Side chain changes in a nanobody against a bacterial RNase H domain protein

The target is a bacterial RNase H type-1 domain-containing protein, or possibly one domain of it: MKLITFTDGGSRNNPGPAAIGVIIKNETGKTLAAYGEYIGTETNNTAEYMAVISALKKARELGADTVECYMDSLLVVEQMNRRWKVKEPHLQKLFVQTWNAAAQFKKATFTHVRREKNKEADAQVNKTLDRRH

The starting nanobody, numbered sequentially rather than by an antibody scheme, is: QWQLVESGGGLVQAGGSLRLSCTASGFPVSIAVMGWYRQTAGNEREWVAFIFRGGETYYADSVKGRFTISRDNAKNTVYLQMNSLKPEDTAVYYCAANSTDPGPYTAFIFSYWGQGTPVTVSS

In silico complex, binder last:
Amino acid sequence: MKLITFTDGGSRNNPGPAAIGVIIKNETGKTLAAYGEYIGTETNNTAEYMAVISALKKARELGADTVECYMDSLLVVEQMNRRWKVKEPHLQKLFVQTWNAAAQFKKATFTHVRREKNKEADAQVNKTLDRRH
Amino acid sequence: QWQLVESGGGLVQAGGSLRLSCTASGFPVSIAVMGWYRQTAGNEREWVAFIFRGGETYYADSVKGRFTISRDNAKNTVYLQMNSLKPEDTAVYYCAANSTDPGPYTAFIFSYWGQGTPVTVSS
């Protein structure tokens, strides 16, 4: 089964209160999961990585063996596609976690999308952060 | 078609060294992300090390400075040099391969596993 994920991660003040947003759809565009999660005080980049990790784990729970991951984080996309090196030690740990989660699939892809194509995931982040003020 | 065979495990005293080998068949190791994992009885597999196509390496904190992953493309083999071994390094060690398609995006990430090679570190 192939699933499509849209993720967003965000932090207020960077670092500051941070959340993830995850949307998972099937191939017909039906939403199978939509959620946000507060992740404490983190940077934007940490939140973006944590969102992808959460989406990969959820997609696997839903029975996917192929996943297409979309996000508005050029850094995560470029690092996962091996075009940019991961130099920061705490990002290296998140990169390895993301890689190990993706390796559970027969196929996983990482594609950058512009913010206007990622609005549902962004809304989950904002909803989660607004509940916390 | 894709196969990984580990070797080089065994019994060693604490402070000793072992070199594990992983020979691939059906694909060149040069096109894959190659890694080592380990597993103790009753636990999930723990990541140990990666080597990526460009030679970049990553290590778990528990082995950093003691273990070295390397690759010999001519022998189609990946190695794990394990130095200053401790009893907590006792596990079955697995070689894994995750390949990606060439292109502007990572289109595929695959996971292939060997059968494992047991390592016992006695105190």

Every structure and every effect on binding described here is a computer prediction, not a measurement.

The first step, A107V in the binder's CDR3, is expected to enhance affinity. Alanine only grazes the target's Ala108 and Thr109, whereas valine sits against target Met80, Asn81 and Phe110 and makes a backbone hydrogen bond with that phenylalanine. The branched side chain probably fills this mostly nonpolar spot and holds the loop beside the target's strand. A107V joins the parent sequence, the best design so far, on which each step builds.

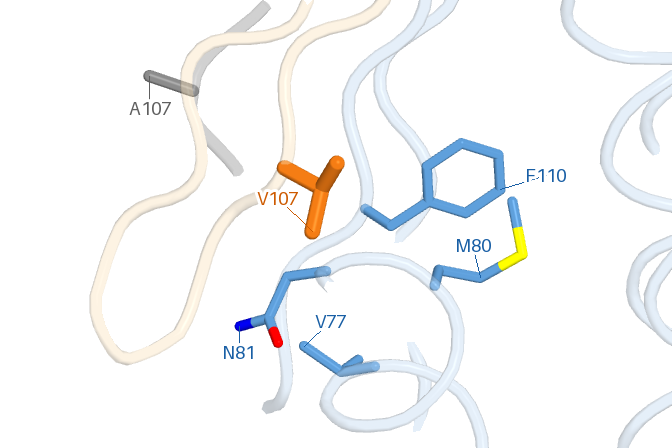
A107V with the old binder laid onto the new pose, showing the old side chain in gray, the new in orange, and target Val77, Met80, Asn81 and Phe110 in blue. Only one of the repeated predictions is pictured each time, with dashes for its possible hydrogen bonds; only those that persist from model to model count as bonds in the text.

Next comes E56R/T106N, which is expected to reduce affinity sharply. In the parent, Glu56 forms a salt bridge with target Arg82, and Thr106 hydrogen bonds to target Thr111. The variant cannot be placed reliably on the target. Repulsion between two arginines is a plausible cause, but the changes cannot be judged separately, and both are dropped.

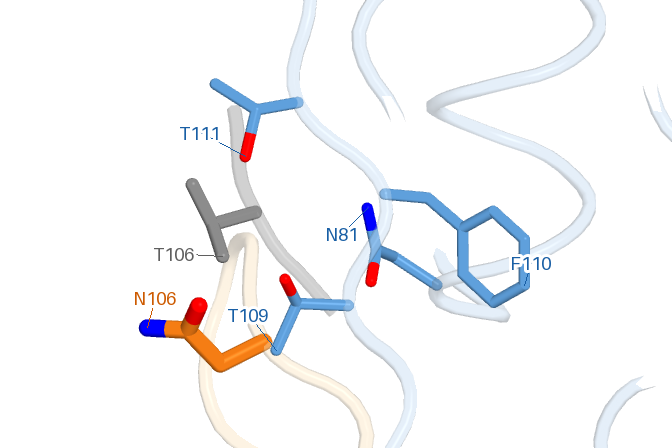
T106N with target Asn81, Thr109, Phe110 and Thr111.

With N98G, predicted affinity falls, so Asn98 stays. This CDR3 asparagine touches and hydrogen bonds to target Trp99, while glycine makes no lasting contact. The binder also shifts, losing hydrogen bonds to target Arg83, Thr111 and His112, which suggests that Asn98 helps position the rest of the loop.

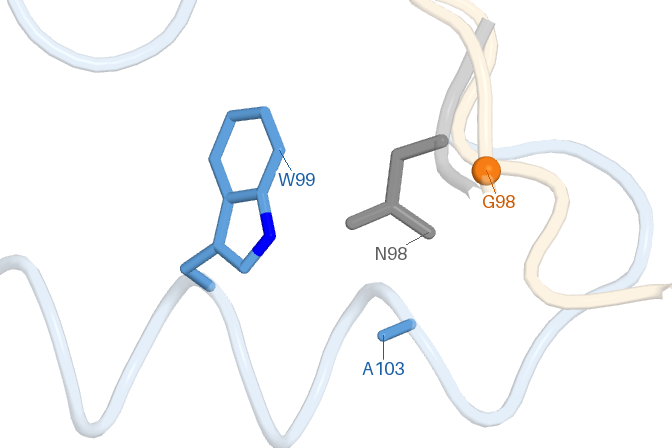
N98G with target Trp99 and Ala103.

G54D, in CDR2, is expected to enhance affinity and is carried forward. Glycine has no stable partner, but aspartate forms a salt bridge with target Arg82. The charge pair apparently outweighs the loss of CDR3 contacts with target Phe110 and His112.

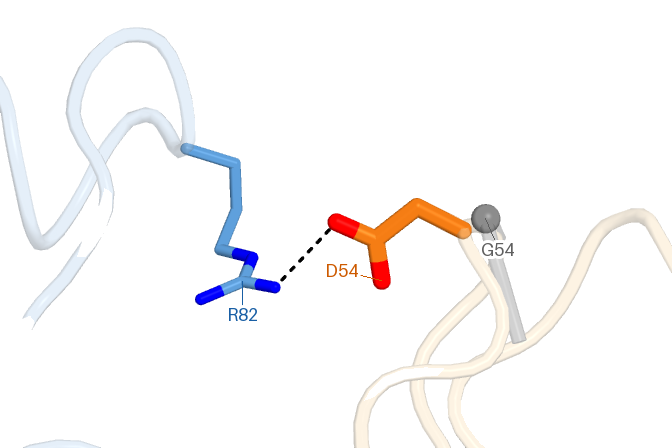
G54D with target Arg82.

Nearby, F52W lowers the expected affinity and is set aside. Binder Phe52 lies against target Arg82, Phe95 and Trp99. Tryptophan reaches the same residues, and binder Glu56 even gains a salt bridge to target Lys85, so the contacts do not explain the decline. The larger ring may simply fit less comfortably.

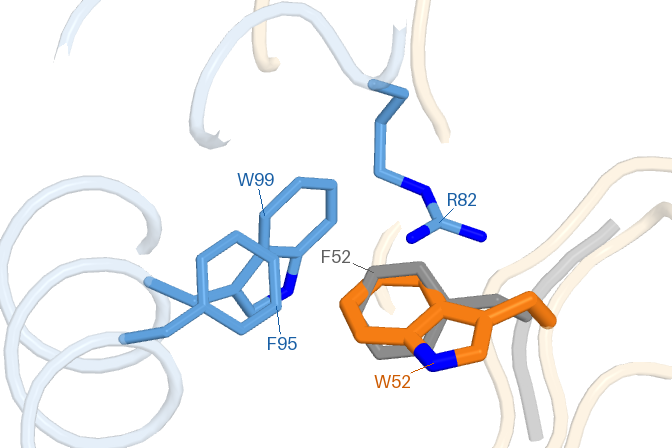
F52W with target Arg82, Phe95 and Trp99.

At the same position, F52M is expected to reduce affinity greatly. Methionine still meets target Arg82 and Phe95 but misses Trp99, and binder Asp54 loses its salt bridge, although CDR3 regains some contacts. A flexible chain seems a poor substitute for a flat ring spanning this patch. The parent keeps Phe52.

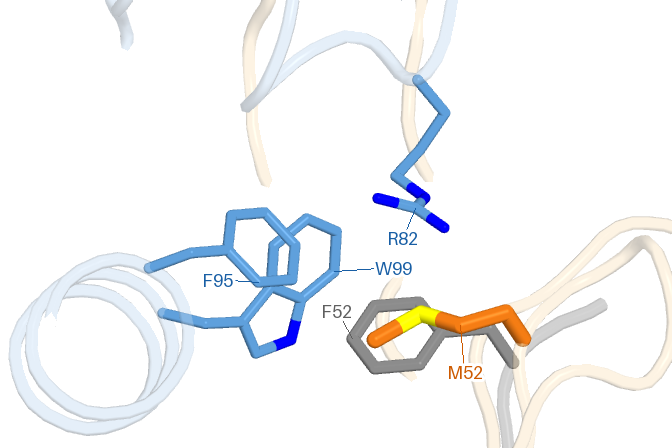
F52M with target Arg82, Phe95 and Trp99.

The pair F52Y/S111L brings a large drop in predicted affinity and is not kept. Tyrosine adds a hydroxyl to the binder's ring at 52, and leucine replaces a serine that hydrogen bonds to the backbone of target Ala103. Either could disturb the fit, but no trustworthy complex emerges to show how.

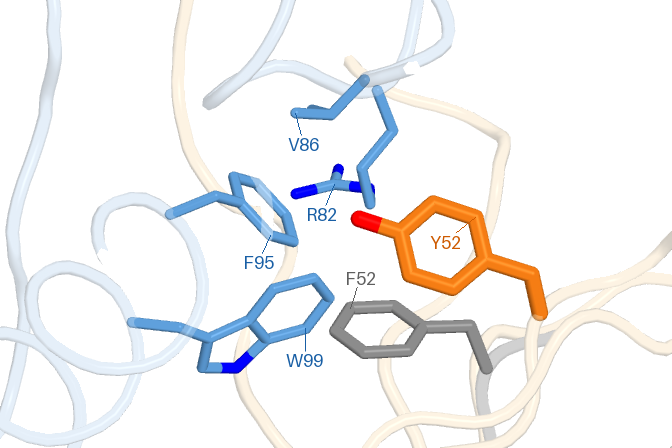
F52Y with target Arg82, Val86, Phe95 and Trp99.

Back in CDR3, N98V is expected to reduce affinity, leaving the parent as it is. Valine touches target Trp99 but cannot make asparagine's side chain hydrogen bond, and binder Asp61 loses a salt bridge to target Lys93. Since glycine and valine both fall short, the polar link to Trp99 probably matters.

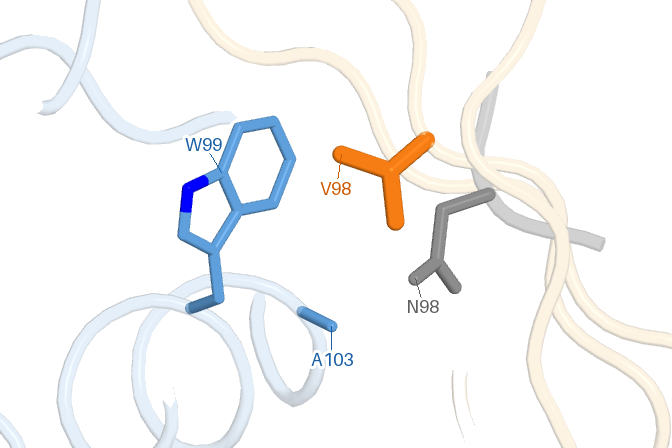
N98V with target Trp99 and Ala103.

The step F108T raises predicted affinity and enters the parent sequence. Phenylalanine leans on target Trp99, Ala102, Ala103 and Ala108, while threonine rests against target Lys107 and hydrogen bonds to target Thr109. The binder's Tyr105 and Thr106 gain hydrogen bonds to the backbone of target His112 and Phe110, though CDR2 gives up some helix contacts. A small, strand-favoring residue may let CDR3 line up better along the target's strand.

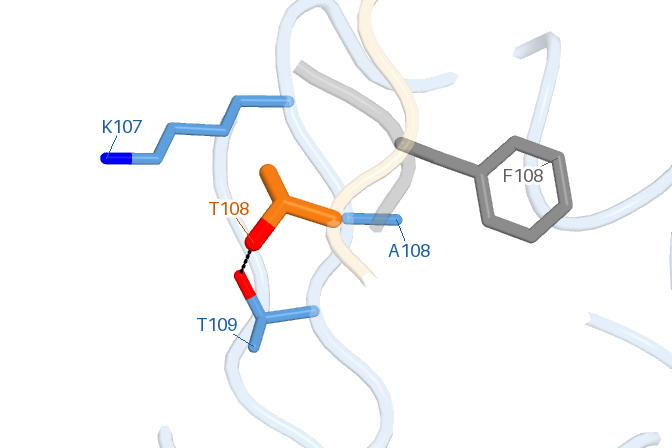
F108T with target Lys107, Ala108 and Thr109, the old binder laid onto the new pose.

Changing that residue again, with T108V, is expected to reduce affinity. Valine has nearly threonine's shape and still touches target Lys107, but it lacks the hydroxyl that bonds to target Thr109. This close comparison points to the hydrogen bond as part of threonine's advantage, and Thr108 stays.

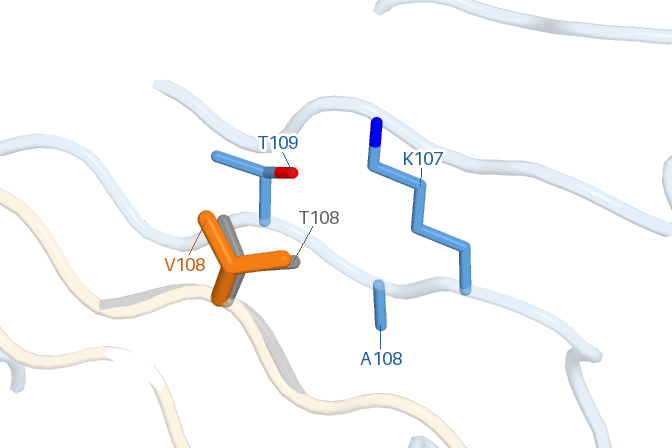
T108V with target Lys107, Ala108 and Thr109.

Under F52V/D54W, modelled affinity falls steeply, and neither change is retained. Binder residue 52 leaves target Arg82, Phe95 and Trp99 for Trp84, while residue 54 trades its salt bridge for contact with target Lys85. CDR2 thus loses its aromatic fit and a charge pair together, and the share of each is unknown.

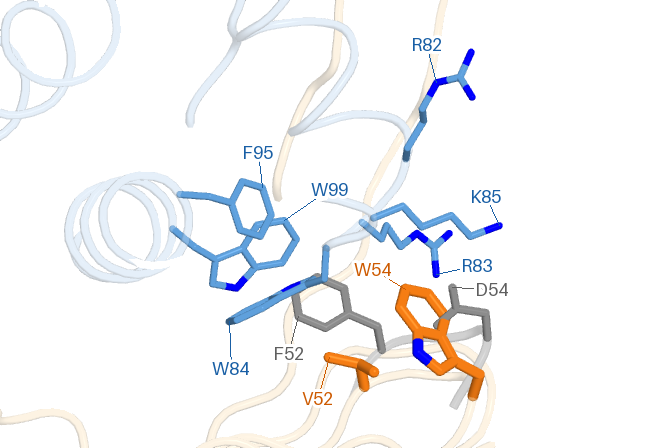
F52V/D54W with target residues including Arg82, Trp84, Lys85, Phe95 and Trp99.

D101R/F110E, in CDR3, is expected to enhance affinity, and both changes are adopted. Binder Asp101 has no consistent contact, and the arginine replacing it lies near target Lys107, a like charge. Binder residue 110 touches that lysine both before and after. Glutamate could suit the positive charge, but no salt bridge appears, and the contacts do not clearly account for the gain.

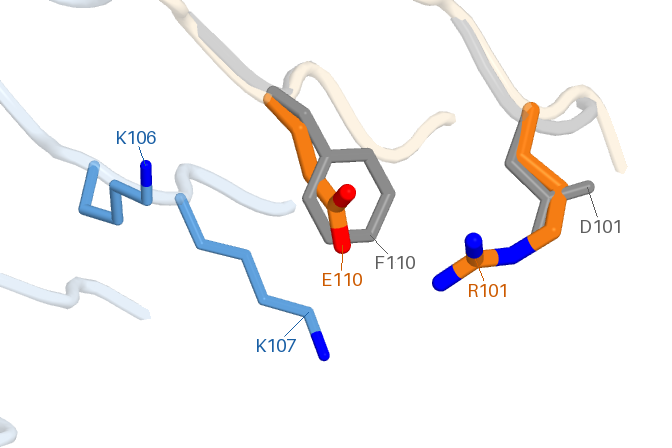
D101R/F110E with target Lys106 and Lys107.

R101Y leaves expected affinity about the same, so the parent retains Arg101. Tyrosine removes the like charge near target Lys107 but finds no contact of its own. Arginine therefore seems dispensable, and the previous gain may come from adding Glu110, removing Asp101, or both.

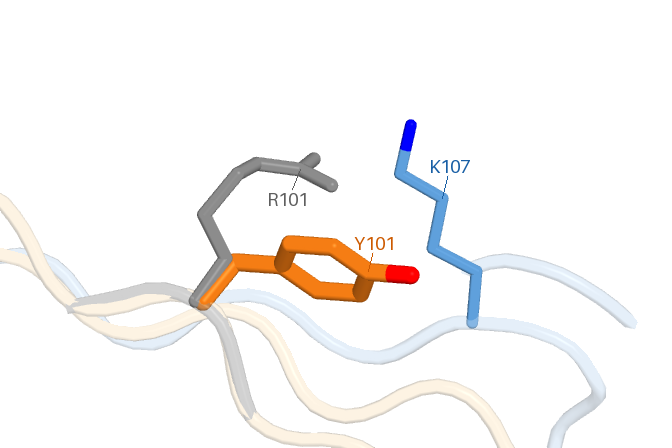
R101Y with target Lys107.

G103R makes no appreciable difference to predicted affinity and is not taken up. Binder residue 103 hydrogen bonds to target Arg83 through its backbone, which either amino acid can supply. Binder Thr106 loses some contacts, at no evident net cost.

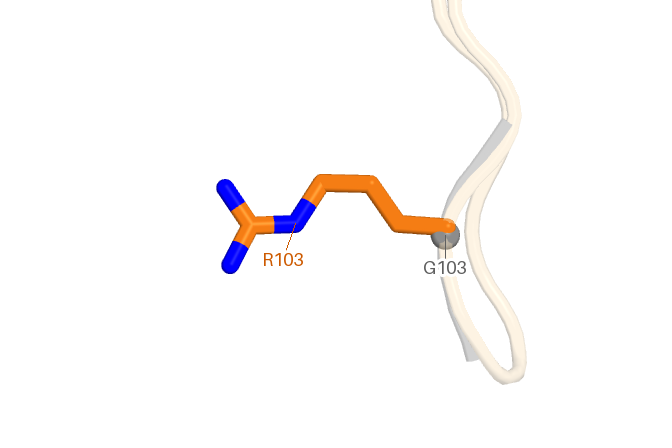
G103R, with no target residue close enough to be drawn.

I109D is expected to reduce affinity severely, so Ile109 remains. The binder's isoleucine nestles against target Trp99 and Phe110 and pairs its backbone with target Ala108. Aspartate only brushes target Lys106, and binder Asn98 and Tyr105 lose contacts too. A charge in this hydrophobic site probably unseats much of the loop.

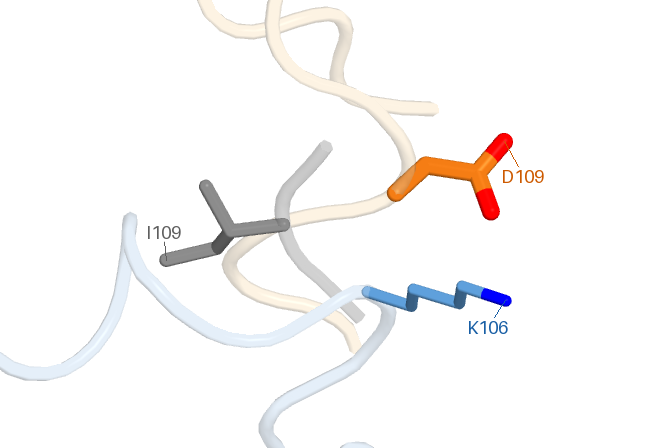
I109D with target Lys106, the old binder laid onto the new pose.

The best design overall carries G54D/D101R/A107V/F108T/F110E. Its interface is modelled with confidence, and its predicted affinity is far above that of the start. Its sequence is: QWQLVESGGGLVQAGGSLRLSCTASGFPVSIAVMGWYRQTAGNEREWVAFIFRDGETYYADSVKGRFTISRDNAKNTVYLQMNSLKPEDTAVYYCAANSTRPGPYTVTIESYWGQGTPVTVSS

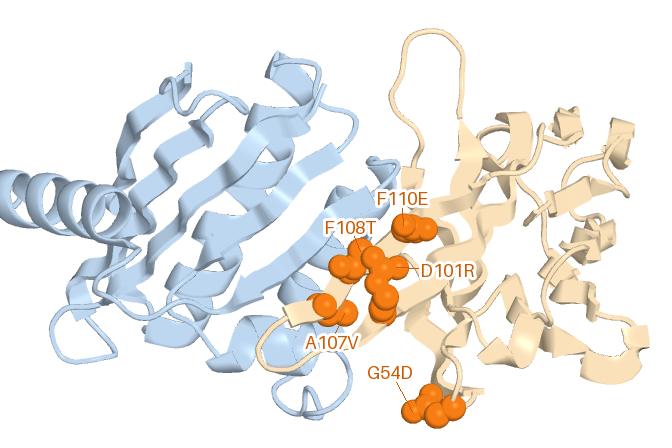
The whole final complex, with the target in pale blue, the binder in pale orange and the side chains that differ from the start as orange spheres.

The predictions favor a binder that covers the target's helix around Trp99 and runs CDR3 along the target's strand from Lys107 to His112. On the helix, the binder's Val33, Tyr37, Trp47, Phe50 and Tyr58 supply a largely aromatic surface, though none is varied here. Binder position 52 does best with phenylalanine, and 98 with an asparagine that can hydrogen bond to target Trp99. Acidic residues at binder positions 54 and 56 complement target Arg82.

Along the strand, the favored binder pattern alternates: hydrophobic valine at 107, hydroxyl-bearing threonine at 108 and hydrophobic isoleucine at 109. The binder's Glu110 is supported only as part of a pair, while its positions 101 and 103 look tolerant. The predictions argue against a larger ring or a flexible chain at 52, removing the hydrogen bonding groups at 98 or 108, and a negative charge at 109. Less certainly, because those changes come in pairs, they also discourage giving up the acids that face target Arg82.